The target is glucokinase from Actinomycetota: MPEADRPSDDRLVVLVNGLPGAGKSTLSRPLAHLLGLPLFSKDLIKETWADILGATPPDGRSQREWNALFGAAASQTMWNLLGTSPCGGIVDSPLPAGMRHHVEAGLANAEVARPLEIWCDVPPELARRRREERWPSQHPIHGRLPRTPTRRHVQEPDPAGAQSGPLGLGPVLRVDTSGPVDVQAVASWCRGQ

The starting binder is a nanobody, numbered sequentially along its chain: EVQLVESGGGLVQPGGSLTLSCAASGFTISPYPMAWYRQAPGKKRELVAGITVVGGATYMDSVKGRFTISRDNAKNSVYLQMNSLRAEDTAVYYCAADGVGDDGIIRYWGQGTLVTVSS

Here is the predicted structure of the unmutated complex.
Amino acid sequence: MPEADRPSDDRLVVLVNGLPGAGKSTLSRPLAHLLGLPLFSKDLIKETWADILGATPPDGRSQREWNALFGAAASQTMWNLLGTSPCGGIVDSPLPAGMRHHVEAGLANAEVARPLEIWCDVPPELARRRREERWPSQHPIHGRLPRTPTRRHVQEPDPAGAQSGPLGLGPVLRVDTSGPVDVQAVASWCRGQ
Amino acid sequence: EVQLVESGGGLVQPGGSLTLSCAASGFTISPYPMAWYRQAPGKKRELVAGITVVGGATYMDSVKGRFTISRDNAKNSVYLQMNSLRAEDTAVYYCAADGVGDDGIIRYWGQGTLVTVSS
Repeated sequence: MPEADRPSDDRLVVLVNGLPGAGKSTLSRPLAHLLGLPLFSKDLIKETWADILGATPPDGRSQREWNALFGAAASQTMWNLLGTSPCGGIVDSPLPAGMRHHVEAGLANAEVARPLEIWCDVPPELARRRREERWPSQHPIHGRLPRTPTRRHVQEPDPAGAQSGPLGLGPVLRVDTSGPVDVQAVASWCRGQ
Repeated sequence: EVQLVESGGGLVQPGGSLTLSCAASGFTISPYPMAWYRQAPGKKRELVAGITVVGGATYMDSVKGRFTISRDNAKNSVYLQMNSLRAEDTAVYYCAADGVGDDGIIRYWGQGTLVTVSS
């Protein structure tokens, strides 16, 4: 490029957030194309690794521990790759409000001060139903984890409540993803910020 | 069986120091972000400090500069060094293994350890 260096603070970084089953990837993929930005998908990273390493643990470790390893590695990979991008990117990941401090650390690692956020807004029941309908065709690494009472899960009344809204770490656009989405309008919003 | 066991709580005078420890058993902490939360009587449980899998630390504003979170994956343990303690730091402190699973937040909690700051 013969043009002057672009300041890193001017990078366009968009967090596509929402409940599991909210339609994040359905929005983020065409959005990345329209904006001309790389897509950093947590699910794609996890699936790619599971295809090579196996979705089932190779030894006596639990499935839960195996999935946690892929989740941690995929999340950290997303932040590291975002940090090296000169143009910014689209982050497609569940970023629940209860994990805000870990997301802040990830954004700091990527040197992102002002992310845009798109909240894929659907009723929780519809998101749950969509997740359940996808389950038979879903990549094996995305198995359903049982919620057993072997430990107290005390953070808020029910984790679904803690996940019901955007992080708000920068400008937020709520997008109704219960039906068709005008992705061109979303892209225009991102550019206007 | 997955367990997180906190220790090191107790009674301390204002301005004093304590080190809280959290030992994990039944799993390895290395793939998990870890955190310390606290809950004072009649108050909502609040995040005190968090630490990423690669050691990036965050703190609530009121403890920044006074508290230090650390992890030792070889000892399967997390620590909270608390200095310059104040009466408002009185609470039950909980260790947590924080993760985001395919179906939402996965969080494991310890039993808590009481810290009382009183003259």

All structures and outcomes here are computed predictions, with no affinity measurements behind them.

The first mutant changes P to M at position 31, in the binder's CDR1, where the proline rests against the target's helical A68 and L69. The modelled interface deteriorates, and the starting design stays. The mutant has no reliably predicted pose, so contacts cannot explain the result.

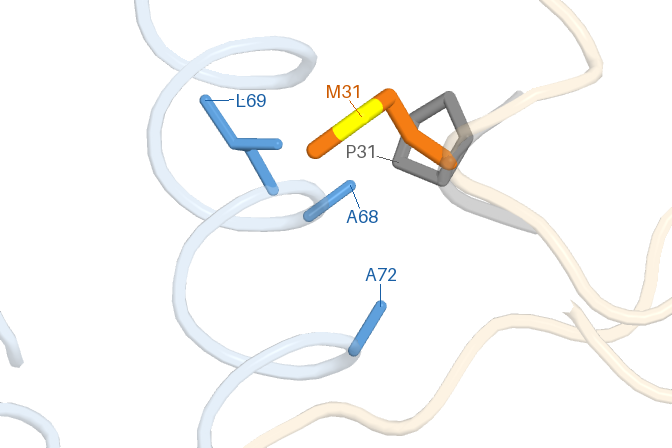
P to M at position 31, laid onto the earlier design's pose, with the old side chain gray, the new one orange and target A68, L69 and A72 blue. In every panel, a dashed line is a polar contact in that particular model; the discussion ignores those that don't recur across predictions.

Next door in CDR1, S to I at position 30 replaces a serine that has no consistent contact with the target. The modelled interface improves greatly, making this the best design so far. The isoleucine only grazes target L69, while binder T28 trades its hydrogen bond to target E65 for packing. Extra nonpolar surface beside L69 may help, though so light a contact hardly explains so large a gain.

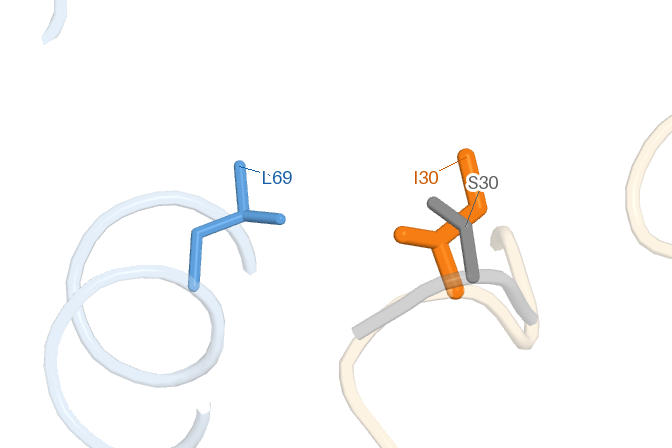
S to I at position 30, with target L69.

I to P at position 30 then replaces the isoleucine that brushes target L69. The modelled interface deteriorates sharply, so I30 is kept. Proline finds no lasting contact, and binder T28 stops packing against target E65. The ring probably lacks the reach of isoleucine and may constrain the loop unfavorably.

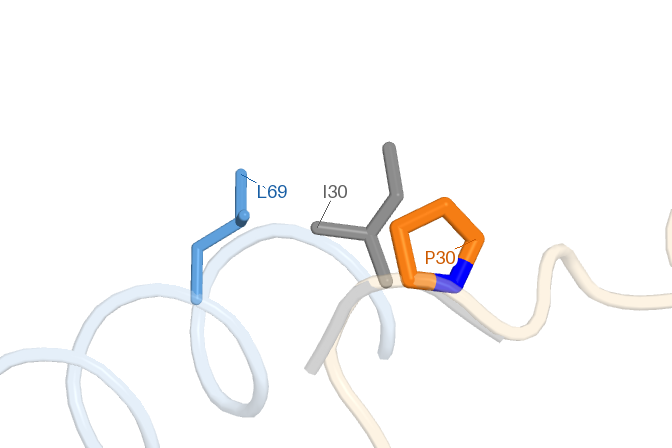
I to P at position 30, with target L69.

With P to W at position 31, a large aromatic takes the place of the proline lying against target A68 and L69. The result is a large deterioration of the modelled interface, and proline stays. No dependable pose emerges; one possibility is that tryptophan cannot fit so close to the helix.

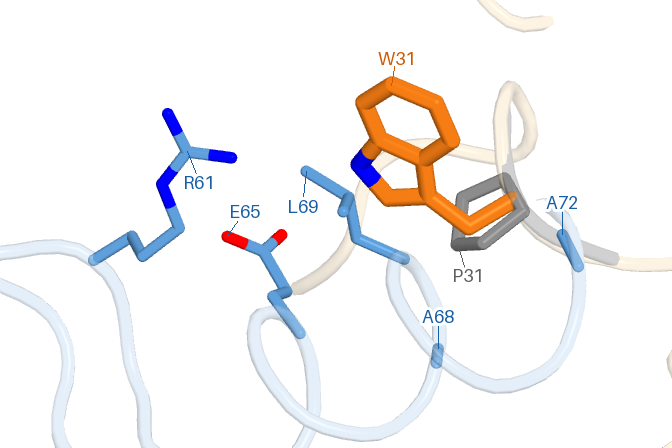
P to W at position 31, with target R61, E65, A68, L69 and A72.

In CDR3, R to S at position 107 replaces an arginine that hydrogen-bonds to the backbone of target G98. The modelled interface deteriorates severely, and the mutation is dropped. The binder cannot be placed with confidence, but serine is presumably too short to make the same bond.

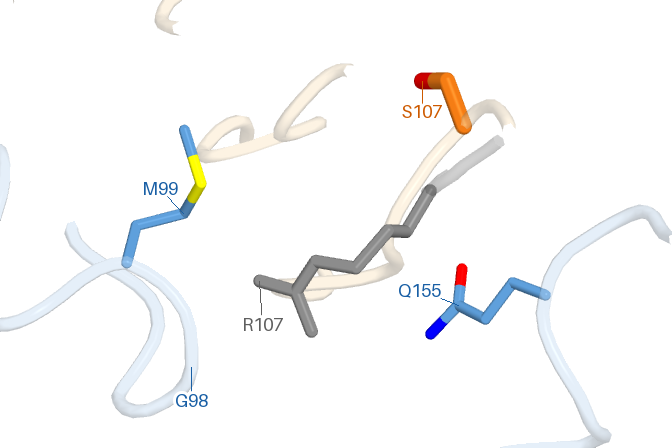
R to S at position 107, laid onto the earlier design's pose, with target G98, M99 and Q155.

Also in CDR3, I to L at position 105 reshapes a side chain that sits on the target loop residues P96, G98 and M99. The modelled interface improves, and L105 joins I30 in the best design so far. Leucine covers the same residues, while binder I30 now packs against target L69 and binder D102 gains a backbone hydrogen bond to target R131. Moving the branch point away from the backbone may let the binder settle more comfortably on this nonpolar patch.

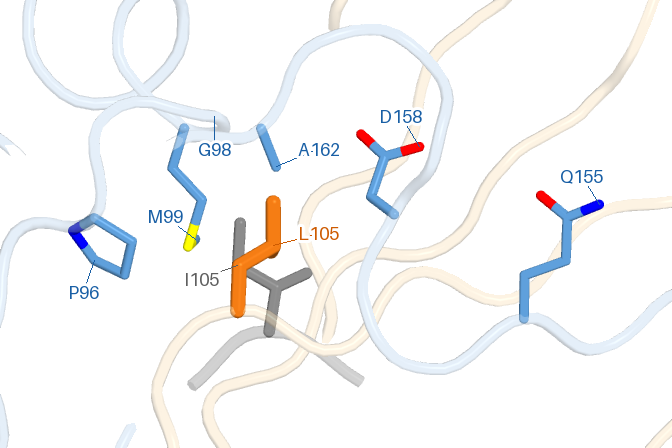
I to L at position 105, with target residues including P96, G98 and M99.

P to G at position 31 removes the CDR1 ring that meets target A68 and L69. Here the modelled interface deteriorates greatly, and P31 is retained. Glycine only skims target A68, L69 and A72, and the pose shifts. Binder T28 swaps its packing on target E65 for a backbone hydrogen bond, and binder V2 and D98 lose their packing on target T148 and M99, respectively. Both the surface and the stiffness of proline are probably missed.

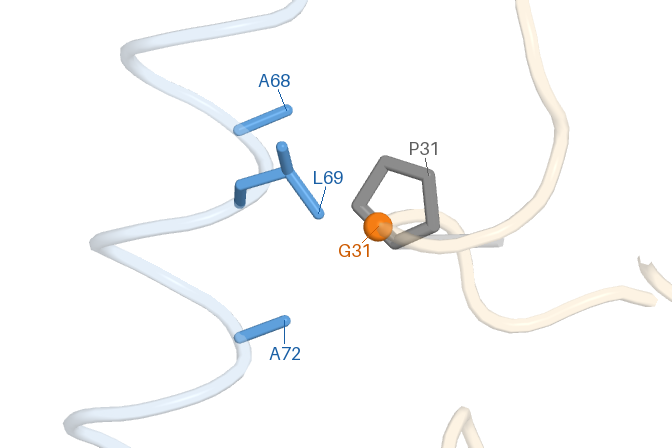
P to G at position 31, with target A68, L69 and A72.

Another mutant, P to L at position 31, offers target A68 and L69 a branched hydrophobic side chain in place of the ring. The modelled interface deteriorates by a wide margin, leaving the best design so far unchanged. Leucine keeps those contacts and adds target E65, but binder V2, T28 and I30 all lose packing. Since smaller and larger replacements both fare worse, the particular shape and backbone constraint of proline seem to matter.

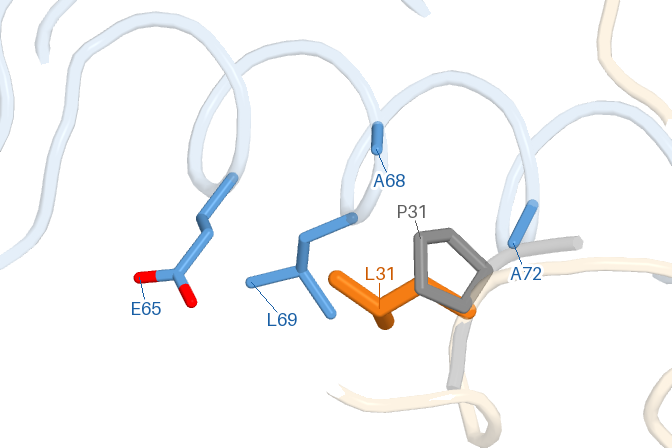
P to L at position 31, with target E65, A68, L69 and A72.

R to D at position 107 reverses a charge in CDR3. In the best design so far, this arginine bonds to the backbone of target G98 and also packs and forms a salt bridge with target D158. The modelled interface deteriorates, and arginine stays. The aspartate pairs with target R64 in a shifted pose, and binder V100 moves from target P94 and P96 to A68. The new salt bridge apparently does not make up for the arginine's contacts.

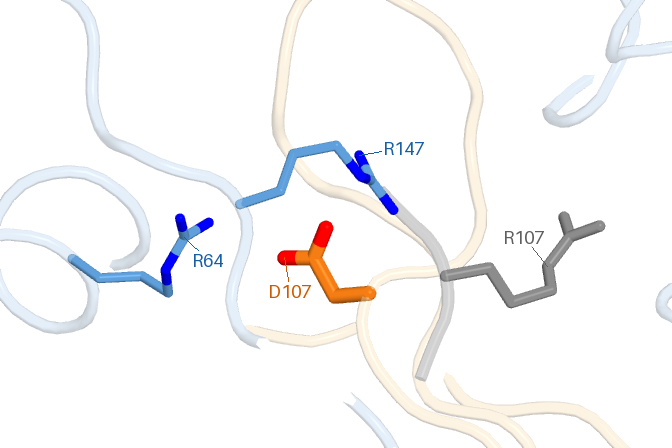
R to D at position 107, with the old binder laid onto the new pose and target R64 and R147 drawn.

D to H at position 98 alters a CDR3 aspartate that lies against target M99 and H102 and hydrogen-bonds to the latter. A steep deterioration of the modelled interface follows, so D98 remains. There is no trustworthy pose to inspect, but a compact carboxylate plausibly suits target H102 better than a bulkier, mostly neutral ring.

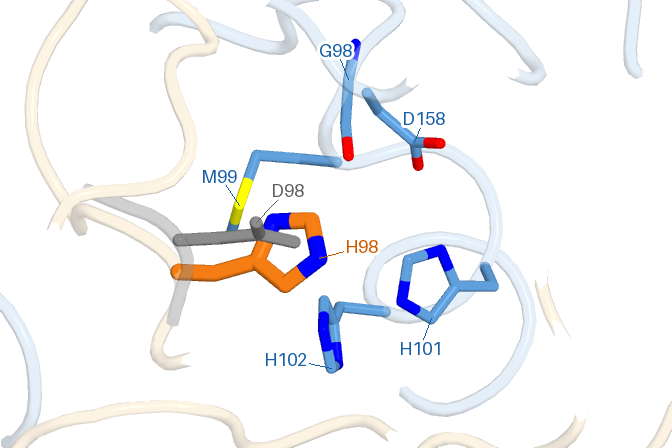
D to H at binder position 98, with target residues including M99, H101 and H102.

In CDR2, V to L at position 53 lengthens the side chain touching the target's helical A72. The modelled interface deteriorates heavily, and valine is kept. Leucine still meets A72, and binder V100 gains contact with target M99, but binder V2, I30 and D98 lose packing. The added length may nudge the binder away from its other contacts.

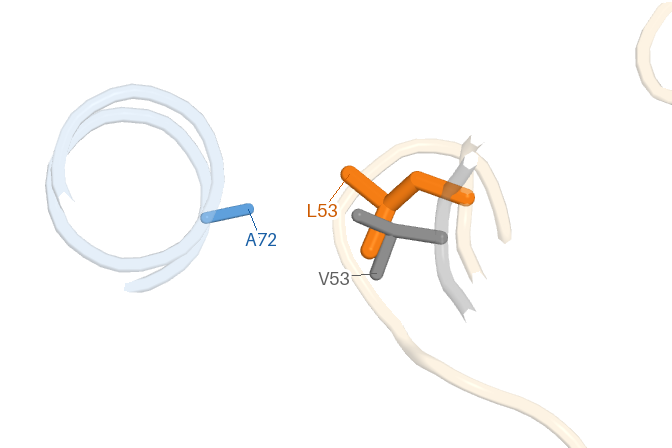
V to L at position 53, with target A72.

D to Q at position 103 neutralizes a CDR3 residue that forms a salt bridge with target R131. The modelled interface is essentially unchanged, and the mutation is not carried forward. Glutamine makes only glancing contact with target P20 and R131, and binder I30 loses its packing on target L69. This suggests that the salt bridge contributes little from this position.

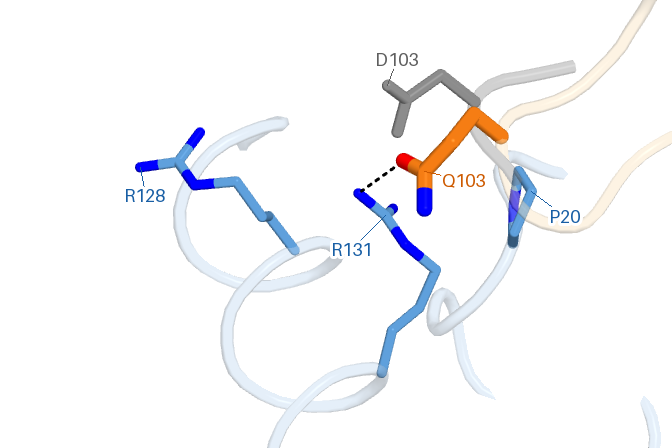
D to Q at position 103, with target P20, R128 and R131.

Back in CDR1, P to W at position 33 enlarges a residue that leans on target H102. The modelled interface deteriorates, so the proline remains. Tryptophan reaches both target H101 and H102, but the pose moves, and binder V53, D98 and V100 lose their packing on target A72, M99 and P94, respectively. Making room for the indole probably costs more than its added contact returns.

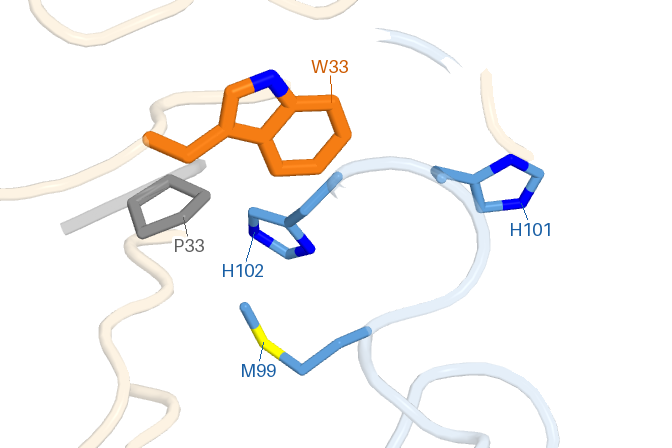
P to W at position 33, with target M99, H101 and H102.

G to M at position 104 adds a side chain where CDR3 only just reaches target P20. With it the modelled interface deteriorates, and glycine is retained. Methionine lies against target P94 and P96, and binder D102 and D103 gain polar contacts. However, binder V100 leaves target P94, and binder D98 no longer packs against target M99 and H102. The methionine seems to compete for surface that the loop already uses.

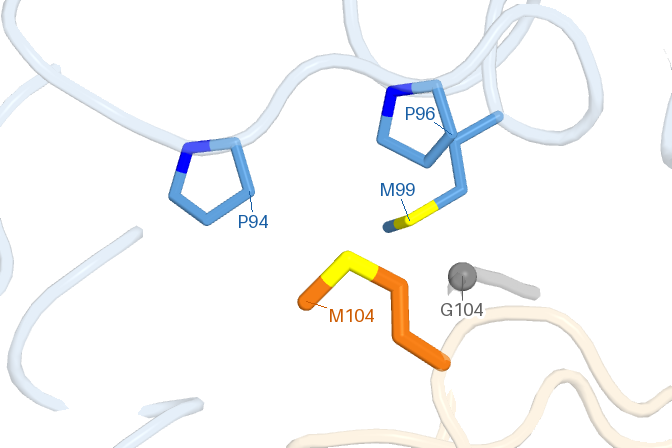
G to M at position 104, with the old binder laid onto the new pose and target P94, P96 and M99 drawn.

R to S at position 107 now appears in the design carrying L105, where the arginine engages both the backbone of target G98 and target D158. The modelled interface deteriorates drastically, and R107 stays. The pose is again too uncertain to interpret, but the same result in both backgrounds points to a need for arginine's reach and polar tip.

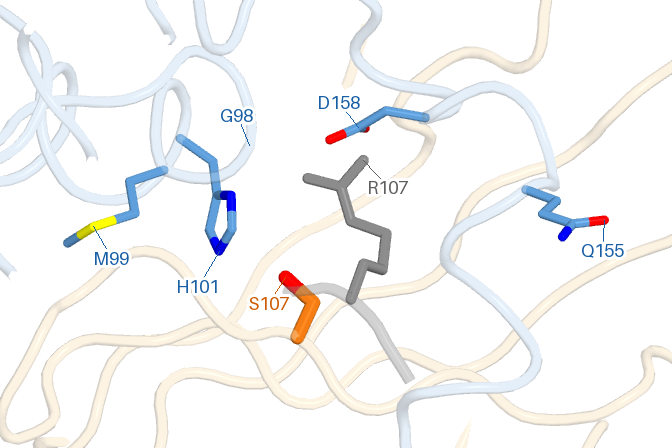
R to S at position 107, with target residues including G98, M99 and D158.

D to Y at position 103 puts an aromatic ring in place of the aspartate paired with target R131. The modelled interface improves, and this mutant becomes the best design so far. Tyrosine lies against the target's helical R128, E132 and W135 and hydrogen-bonds to E132. Binder D102 takes over the salt bridge to target R131, although binder V100 loses contact with target P96. The likely benefit is broader packing on the helix, which glutamine does not supply, with the charge pair preserved.

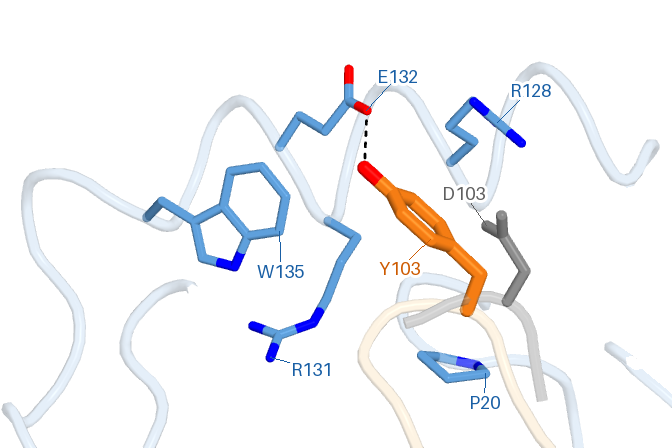
D to Y at position 103, with target P20, R128, R131, E132 and W135.

Beside it, D to Q at position 102 removes the charge from the residue that now pairs with target R131 and rests on target W135. The modelled interface deteriorates, so the aspartate is kept. Glutamine makes only faint contacts, including with target R131, W135 and L145, and binder Y103 loses its hydrogen bond to target E132. With tyrosine at 103, the binder has no adjacent acid to take over the salt bridge, which may explain the cost.

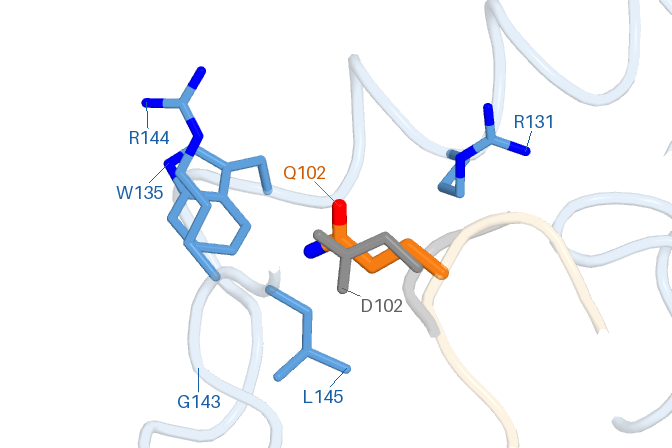
D to Q at position 102, with target R131, W135, G143, R144 and L145.

L to I at position 105 restores the starting residue where leucine covers target P96, G98 and M99. The modelled interface deteriorates strongly, and leucine stays. Isoleucine touches the same residues, and binder V100 gains packing on target P96 and M99. Yet binder V53 and D102 lose their packing on target A72 and W135, respectively, and binder Y103 loses its bond to target E132. Leucine is preferred in both directions of this swap, probably because its shape affects how the rest of the binder sits.

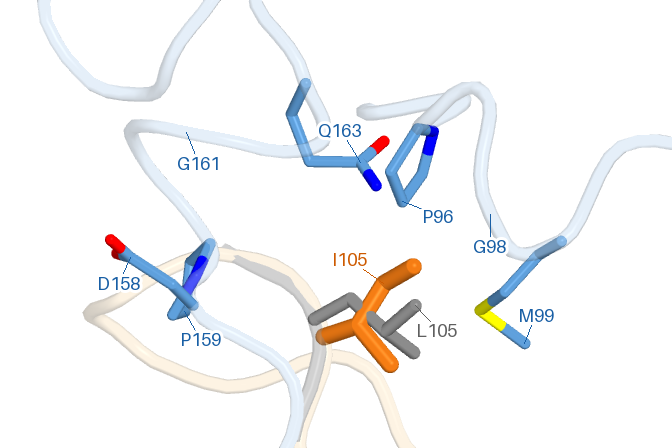
L to I at position 105, with target residues including P96, G98, M99 and D158.

The best design overall has a greatly improved modelled interface relative to the start, and carries S to I at position 30, D to Y at position 103 and I to L at position 105: EVQLVESGGGLVQPGGSLTLSCAASGFTIIPYPMAWYRQAPGKKRELVAGITVVGGATYMDSVKGRFTISRDNAKNSVYLQMNSLRAEDTAVYYCAADGVGDYGLIRYWGQGTLVTVSS

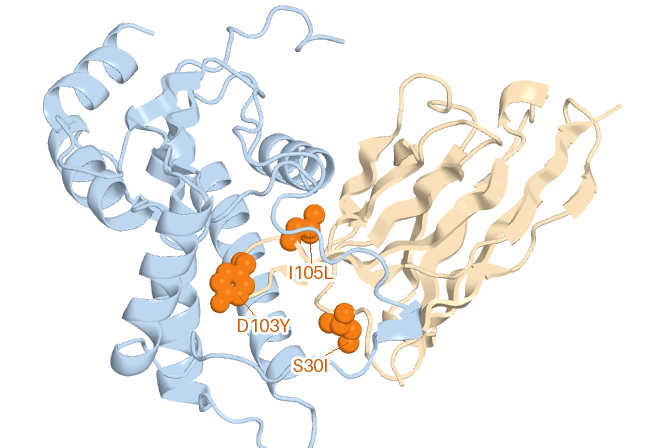
The whole final complex, with the target pale blue, the binder pale orange and the side chains that differ from the start as orange spheres.

The predictions favor a binder whose CDR3 spans the target's P96 to H102 stretch and its R128 to W135 helix. On the former, they favor leucine at binder position 105 over the nonpolar loop, arginine at 107 to reach the backbone of target G98, and aspartate at 98 to bond with target H102. On the latter, they favor an acid at binder position 102 for target R131 and tyrosine at 103 for packing and a hydrogen bond to target E132.

Along the target helix bearing A68, L69 and A72, the preference is for compact nonpolar binder residues, with proline at 31 and valine at 53. Isoleucine is favored at binder position 30, although it is not among the final design's firm contacts. The predictions argue against adding bulk at binder positions 31, 33, 53 and 104, placing glycine at 31 or proline at 30, and giving up the charged residues at 98, 102 and 107. A larger side chain that gains a local contact often costs several elsewhere, so the favored mutations are those that leave the rest of the binder seated.